Researcher: The target is an integrase from Gammaproteobacteria, possibly a single domain of it.

Target sequence: MEQWVRERVDTYLRHGGKTSRRAMVKRLIAILLDIRQYEPGVRQPPQIGRAHIHRYWARQSQLADRTRQDHWYALCLLWALLERPGEPPKPPLV

Starting minibinder: SLSEEEIIEKLRRVFERLKERFPELEYDLDKGFDIAFAMVLSSKSLDQILTMIIGIIYIAMGLPDYSPEIYQIVKEIFEEVFNE

The predicted pose of the binder on its target:
Amino acid sequence: MEQWVRERVDTYLRHGGKTSRRAMVKRLIAILLDIRQYEPGVRQPPQIGRAHIHRYWARQSQLADRTRQDHWYALCLLWALLERPGEPPKPPLV
Amino acid sequence: SLSEEEIIEKLRRVFERLKERFPELEYDLDKGFDIAFAMVLSSKSLDQILTMIIGIIYIAMGLPDYSPEIYQIVKEIFEEVFNE
Repeated sequence: MEQWVRERVDTYLRHGGKTSRRAMVKRLIAILLDIRQYEPGVRQPPQIGRAHIHRYWARQSQLADRTRQDHWYALCLLWALLERPGEPPKPPLV
Repeated sequence: SLSEEEIIEKLRRVFERLKERFPELEYDLDKGFDIAFAMVLSSKSLDQILTMIIGIIYIAMGLPDYSPEIYQIVKEIFEEVFNE
């Protein structure tokens, strides 16, 4: 998980404003490690599908709105790194 | 055609104008610029970046997925900056 991300964010982290970009990368890595822990078939980020994200949101139902927003922003970074169309699933209303 | 650096600089101007229009969303729009930067490096289209910006505004404001007013505001700012 972490290595896959690090290999793909080198240029993203080198240019100005890097403190906020590093924080987003760290959050993404934490999300990916959670998904790997709870999803037996997921070993690397390209194996993550929309259903894995929906189940991630269900596990995180206790998060404050600001935290859910920040998690969604990190997932948008993941979608860019995966070169996927559209956007990741938004957190559901409970 | 525009270079990667030129696109990034124009997007910086788009986000500055968005922050003028939605000053309460400064934090979220700064995160949006970081995402847009990654999207440019990943060869995403301007339409995909515009869609992401709208998604950020909706998430930050707790709005439903569609508002014609917000779409129009974001689209007009894009066109002003990119001359389209």

All structures and binding outcomes here are computed, and none has been measured.

The first mutant is Ala38Ser, in the binder's second helix, where alanine rests against target Tyr12. Is my colleague right to expect poorer binding?

Modeller: Yes, it is predicted to be far poorer. Serine still meets Tyr12, but binder Asp34 loses its backbone hydrogen bond to that residue. A hydroxyl is probably costly to bury in this nonpolar spot.

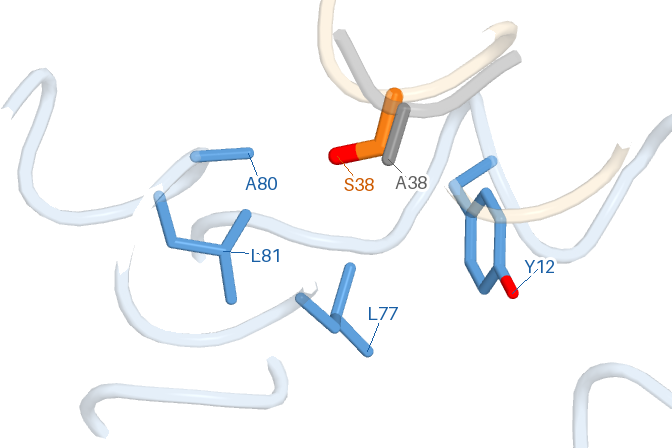
Ala38Ser near target Tyr12, Leu77, Ala80 and Leu81, with the old side chain gray, the new one orange and target residues blue. Throughout, dashed lines are the polar contacts of just the one model drawn; the text goes by what most predictions agree on, which may be fewer bonds.

Researcher: Lys31, on the same helix, lies against target Met24 and Tyr73. Would Lys31Trp be a gain or a loss?

Modeller: A large predicted loss. Tryptophan keeps both contacts and adds target Ser20, but binder Asp34 and Leu41 each lose a contact with target Tyr12. The rigid ring may push the helix out of position.

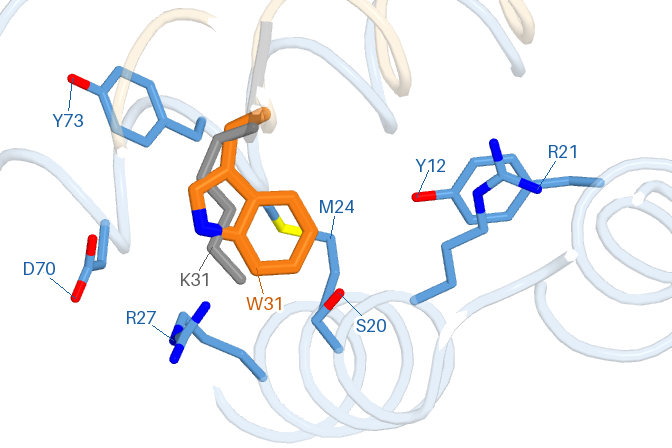
Lys31Trp among target Ser20, Met24 and Tyr73.

Researcher: Phe37 touches target Tyr12, His15 and Arg21, while Gly55, in the third helix, only grazes target Trp72, Glu87 and Lys90. Would Phe37Leu/Gly55Ala be a stronger or weaker candidate?

Modeller: Stronger, by prediction, and it becomes the baseline. Leucine keeps all three partners, and alanine settles against Trp72. The added methyl may fill a gap and steady the helix, though this mutant cannot separate the two replacements.

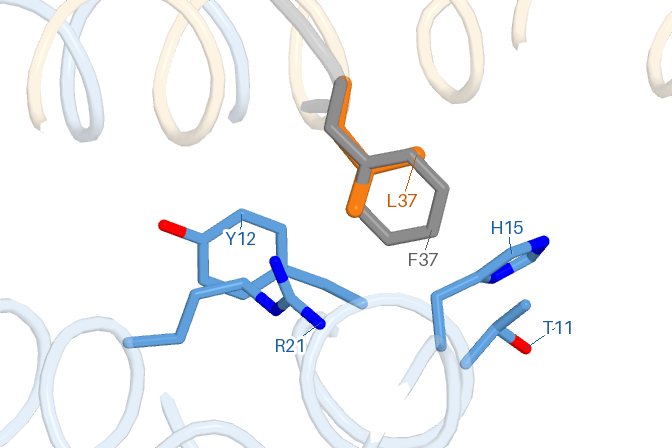
Phe37Leu beside target Tyr12, His15 and Arg21.

Researcher: Glu5, in the first helix, brushes target His15, and Ile56 contacts target Trp72 and Tyr73. How would you classify Glu5Lys/Ile56Leu?

Modeller: Neutral for predicted affinity, so the baseline stays. Lysine finds no lasting partner. Leucine keeps only Tyr73, while binder Ala55 picks up target Glu87. A similarly sized hydrophobic residue seems adequate at 56.

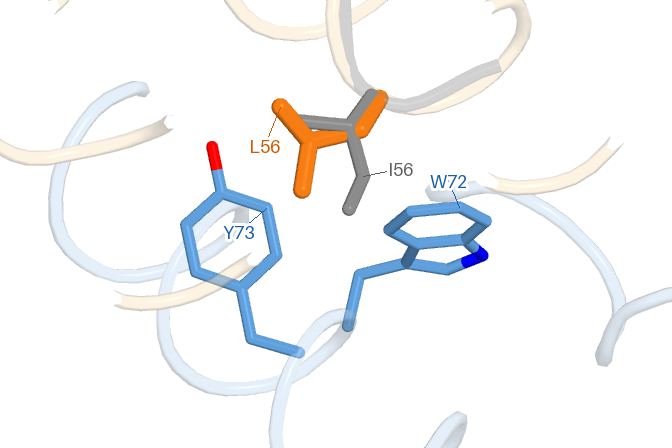
Ile56Leu next to target Trp72 and Tyr73.

Researcher: Leu37 sits against target Tyr12, His15 and Arg21. Does Leu37Ala weaken the binder?

Modeller: Yes, greatly, in the prediction. Alanine reaches only His15. Binder Asp34 loses its salt bridge to Arg21, and binder Leu41 loses target Thr11. New contacts elsewhere, including a salt bridge from binder Glu5 to target Arg14, do not compensate. Position 37 probably needs enough bulk to hold Arg21 in place.

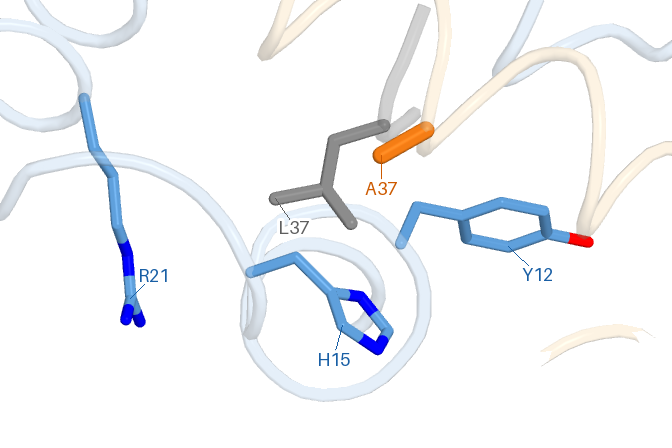
Leu37Ala with target Tyr12, His15 and Arg21.

Researcher: Asp34 pairs with target Arg21 and hydrogen bonds to target Ser20 and Tyr12. Ile59, in the third helix, touches target Gln69, Trp72 and Lys90, with a backbone hydrogen bond to Gln69. My colleague expects Asp34Glu/Ile59Glu to bind more poorly. Is that so?

Modeller: Yes, the predicted binding is poorer. Glu34 keeps the salt bridge and the Tyr12 bond but loses Ser20, and Glu59 loses Gln69. The longer acid may fit badly at 34, or a charge may be unwelcome against Trp72; either could be responsible.

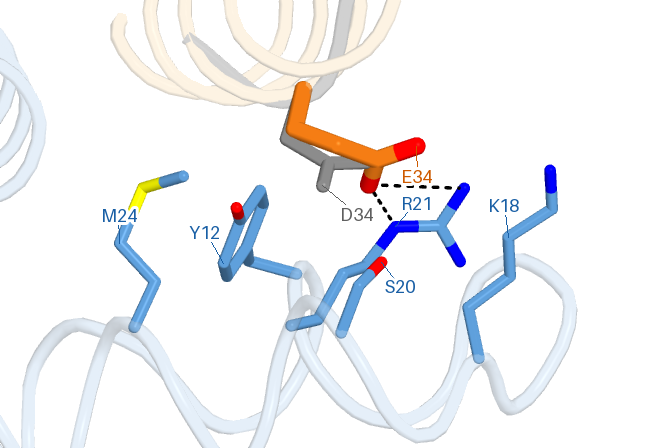
Asp34Glu near target Tyr12, Ser20 and Arg21.

Researcher: Glu5 makes only glancing contact with target His15. Is Glu5Gln a gain or a loss?

Modeller: Neither is predicted. Glutamine skims His15 in the same way, suggesting that charge matters little at this edge.

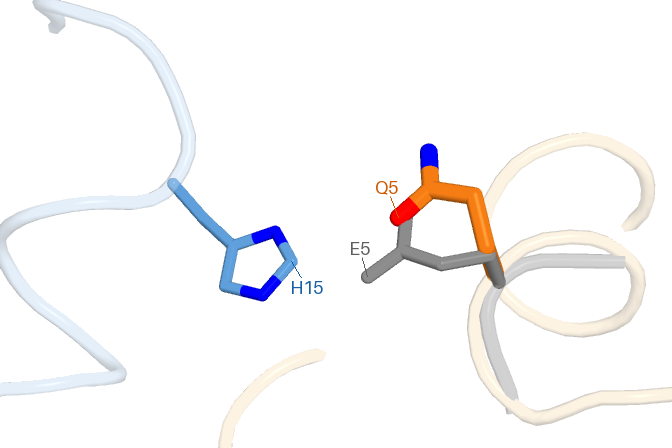
Glu5Gln and target His15.

Researcher: Would Lys31Gln, replacing the lysine against target Met24 and Tyr73, make a stronger or weaker candidate?

Modeller: It is modelled as equivalent. Glutamine keeps both contacts, so a slender, flexible chain seems to count for more than the positive charge.

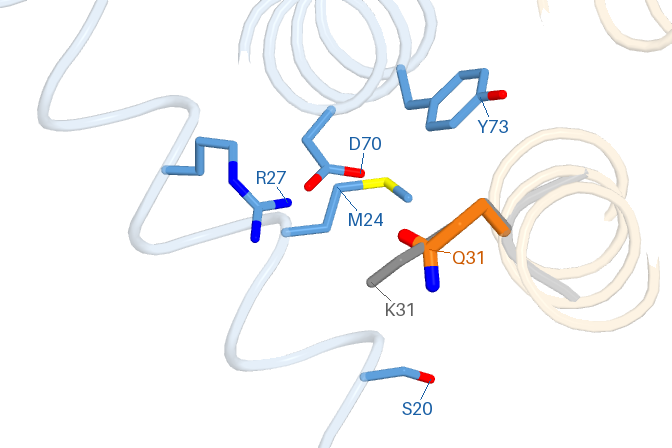
Lys31Gln beside target Met24 and Tyr73.

Researcher: Leucine at 37 spans target Tyr12, His15 and Arg21. Is Leu37Val affinity-enhancing, affinity-reducing or neutral?

Modeller: Neutral, as computed. Valine retains only Arg21, and binder Lys44 gains target Ala80. Since alanine lost Arg21 and fared much worse, that may be the important contact here.

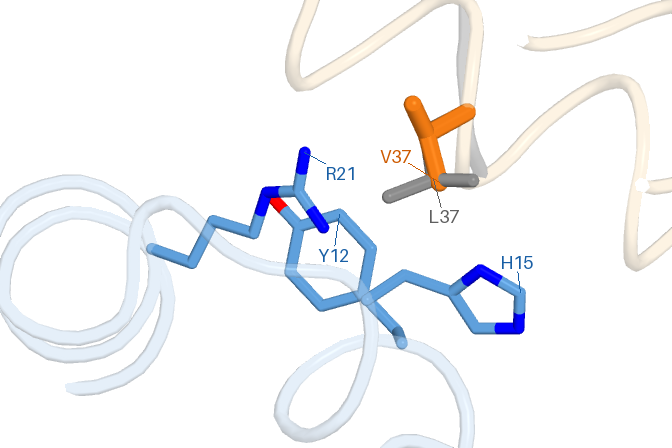
Leu37Val near target Tyr12, His15 and Arg21.

Researcher: Lys31 meets target Met24 and Tyr73, and Ile56 meets target Trp72 and Tyr73. Does Lys31Val/Ile56Thr give a weaker binder?

Modeller: Yes, a much weaker one is predicted. Both new residues touch only Tyr73, and binder Leu37 loses target Arg21. Valine may be too short, or threonine too polar for this aromatic patch, but their effects cannot be told apart.

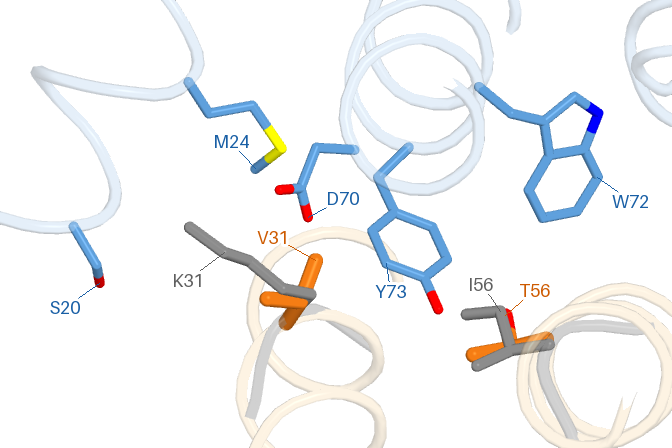
Lys31Val/Ile56Thr near target Met24, Trp72 and Tyr73.

Researcher: Lys44, in the loop after the second helix, lies against target Glu83 and hydrogen bonds to the backbone of target Arg84. Is my colleague right that Lys44Met would bind more poorly?

Modeller: No, it is predicted to bind more strongly, and it becomes the baseline. Methionine gives up the hydrogen bond, keeps Glu83 and adds target Ala80. Nonpolar contact here is apparently worth more than a bond that competes with water.

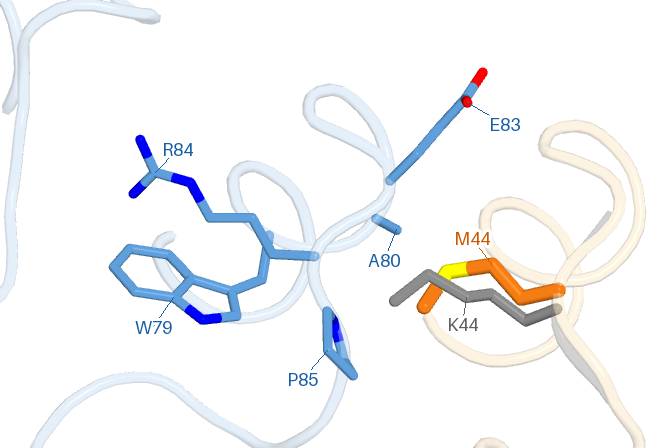
Lys44Met beside target Ala80, Glu83 and Arg84.

Researcher: Ile59 now contacts target Trp72, Lys90 and Pro91, and its backbone bonds to target Gln69. Would Ile59Phe be a gain or a loss?

Modeller: Neither, according to the prediction. The ring keeps those three contacts and leans on Gln69 and target Tyr73, but the hydrogen bond goes, and binder Ala55 loses Trp72. The changes may simply cancel.

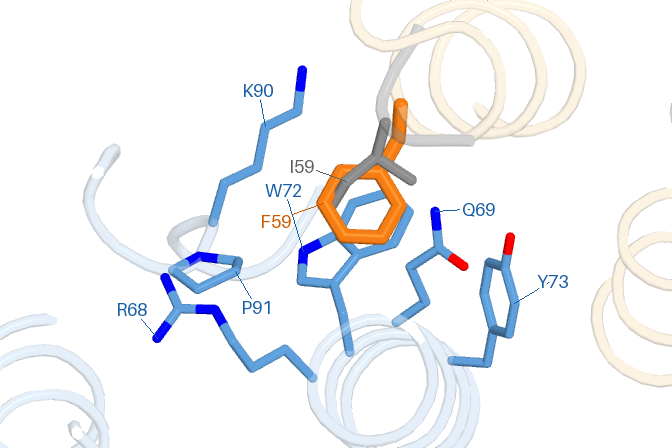
Ile59Phe among target Gln69, Trp72, Tyr73, Lys90 and Pro91.

Researcher: Leu37 touches target Tyr12, His15 and Arg21, whereas Leu63, in a loop, has no consistent partner. Is Leu37Val/Leu63Lys a stronger or weaker candidate?

Modeller: Neither; predicted binding is comparable. Valine again keeps only Arg21, and Lys63 stays off the target. Binder Asp34 loses its backbone bond to Tyr12, so that loss alone probably does not explain the large drops with Ala38Ser and Lys31Trp.

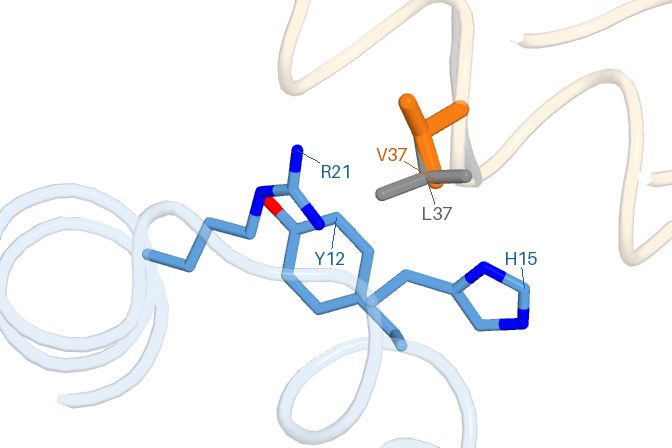
Leu37Val with target Tyr12, His15 and Arg21.

Researcher: Leu37Phe restores the original residue against target Tyr12, His15 and Arg21. How would you classify it?

Modeller: As neutral in the model, so leucine stays. Phenylalanine touches all three, though binder Asp34 again loses its Tyr12 bond. With the two residues seemingly interchangeable, Gly55Ala is the likelier source of the earlier gain from Phe37Leu/Gly55Ala.

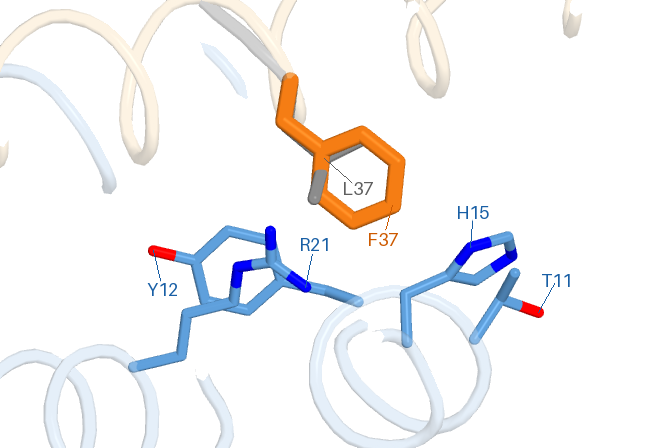
Leu37Phe against target Tyr12, His15 and Arg21.

Researcher: Ser42, late in the second helix, hydrogen bonds to the backbone of target Ala80. Ile59 contacts target Gln69, Trp72, Lys90 and Pro91. Does Ser42Gln/Ile59Phe weaken binding?

Modeller: No, predicted binding is about the same. Glutamine trades the hydrogen bond for contact with target Leu81 and Glu83, and phenylalanine sits much as before. Ile59Phe was neutral alone, so position 42 appears to accept either arrangement.

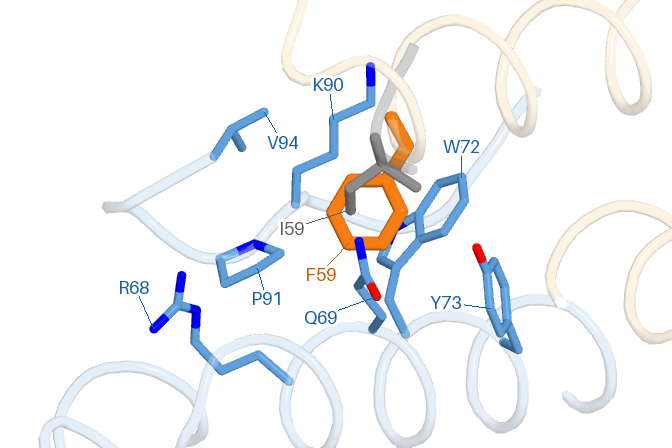
Ile59Phe near target Gln69, Trp72, Tyr73, Lys90 and Pro91.

Researcher: Lys31 rests on target Met24 and Tyr73, while Gly62, in a loop, makes no sustained contact. My colleague expects poorer binding from Lys31Tyr/Gly62Ile. Do the predictions agree?

Modeller: Yes, it ranks far lower, and its placement is too uncertain to assign contacts. Tyrosine might crowd the site, as tryptophan seemed to, or isoleucine might strain a loop that needs glycine's flexibility. Both ideas are conjecture.

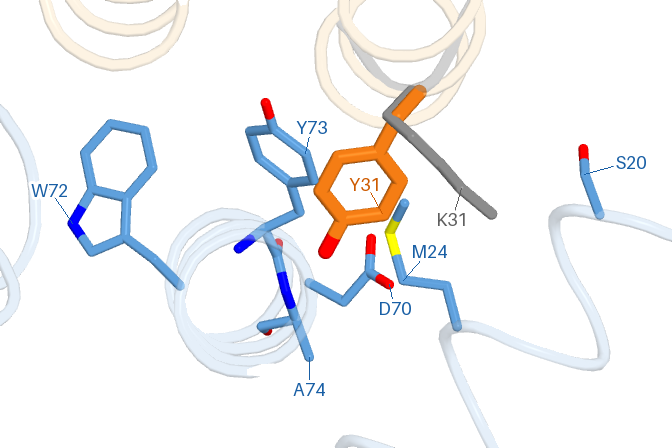
Lys31Tyr, laid onto the baseline's pose, near target Ser20, Met24 and Tyr73.

Researcher: Which design is best overall?

Modeller: The one carrying Phe37Leu/Gly55Ala/Lys44Met. It is predicted to bind better than the starting design, with a confidently modelled interface.

Final sequence: SLSEEEIIEKLRRVFERLKERFPELEYDLDKGFDIALAMVLSSMSLDQILTMIIAIIYIAMGLPDYSPEIYQIVKEIFEEVFNE

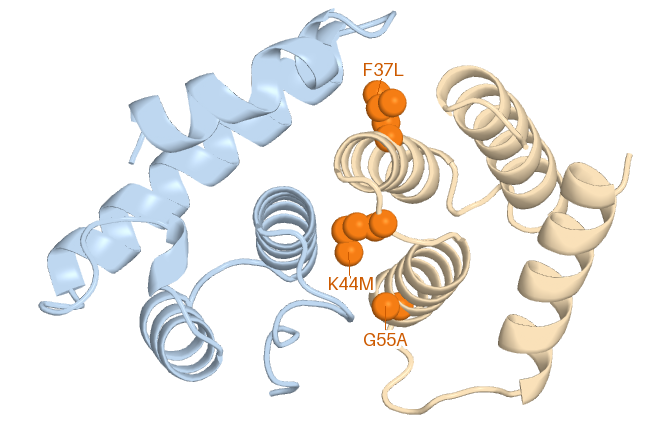
The final complex, with the target pale blue, the binder pale orange and the side chains that differ from the start as orange spheres.

Researcher: What does this target want from a binder?

Modeller: The predictions favor a largely nonpolar face on the second and third helices, with polar bonds alongside. Around target Tyr12 and Arg21, that means alanine at binder position 38, leucine at 41, and leucine, phenylalanine or valine at 37, with Asp34 pairing with Arg21 and Ser20. Against target Met24 and Tyr73, they favor slender lysine or glutamine at 31.

Along target Trp72 and Tyr73, they favor alanine at 55, isoleucine or leucine at 56, and isoleucine or phenylalanine at 59. Methionine at 44 suits target Ala80 and Glu83. Binder Tyr27, Asp28 and Ile35 also contact the patch around target Asp70, Tyr73 and Cys76, though, like Leu41, they were never varied. Positions 5, 42 and 63 look tolerant.

The predictions argue against serine at 38, alanine at 37 and tryptophan at 31. Asp34Glu/Ile59Glu, Lys31Val/Ile56Thr and Lys31Tyr/Gly62Ile are also best avoided, although that evidence applies only to the pairs.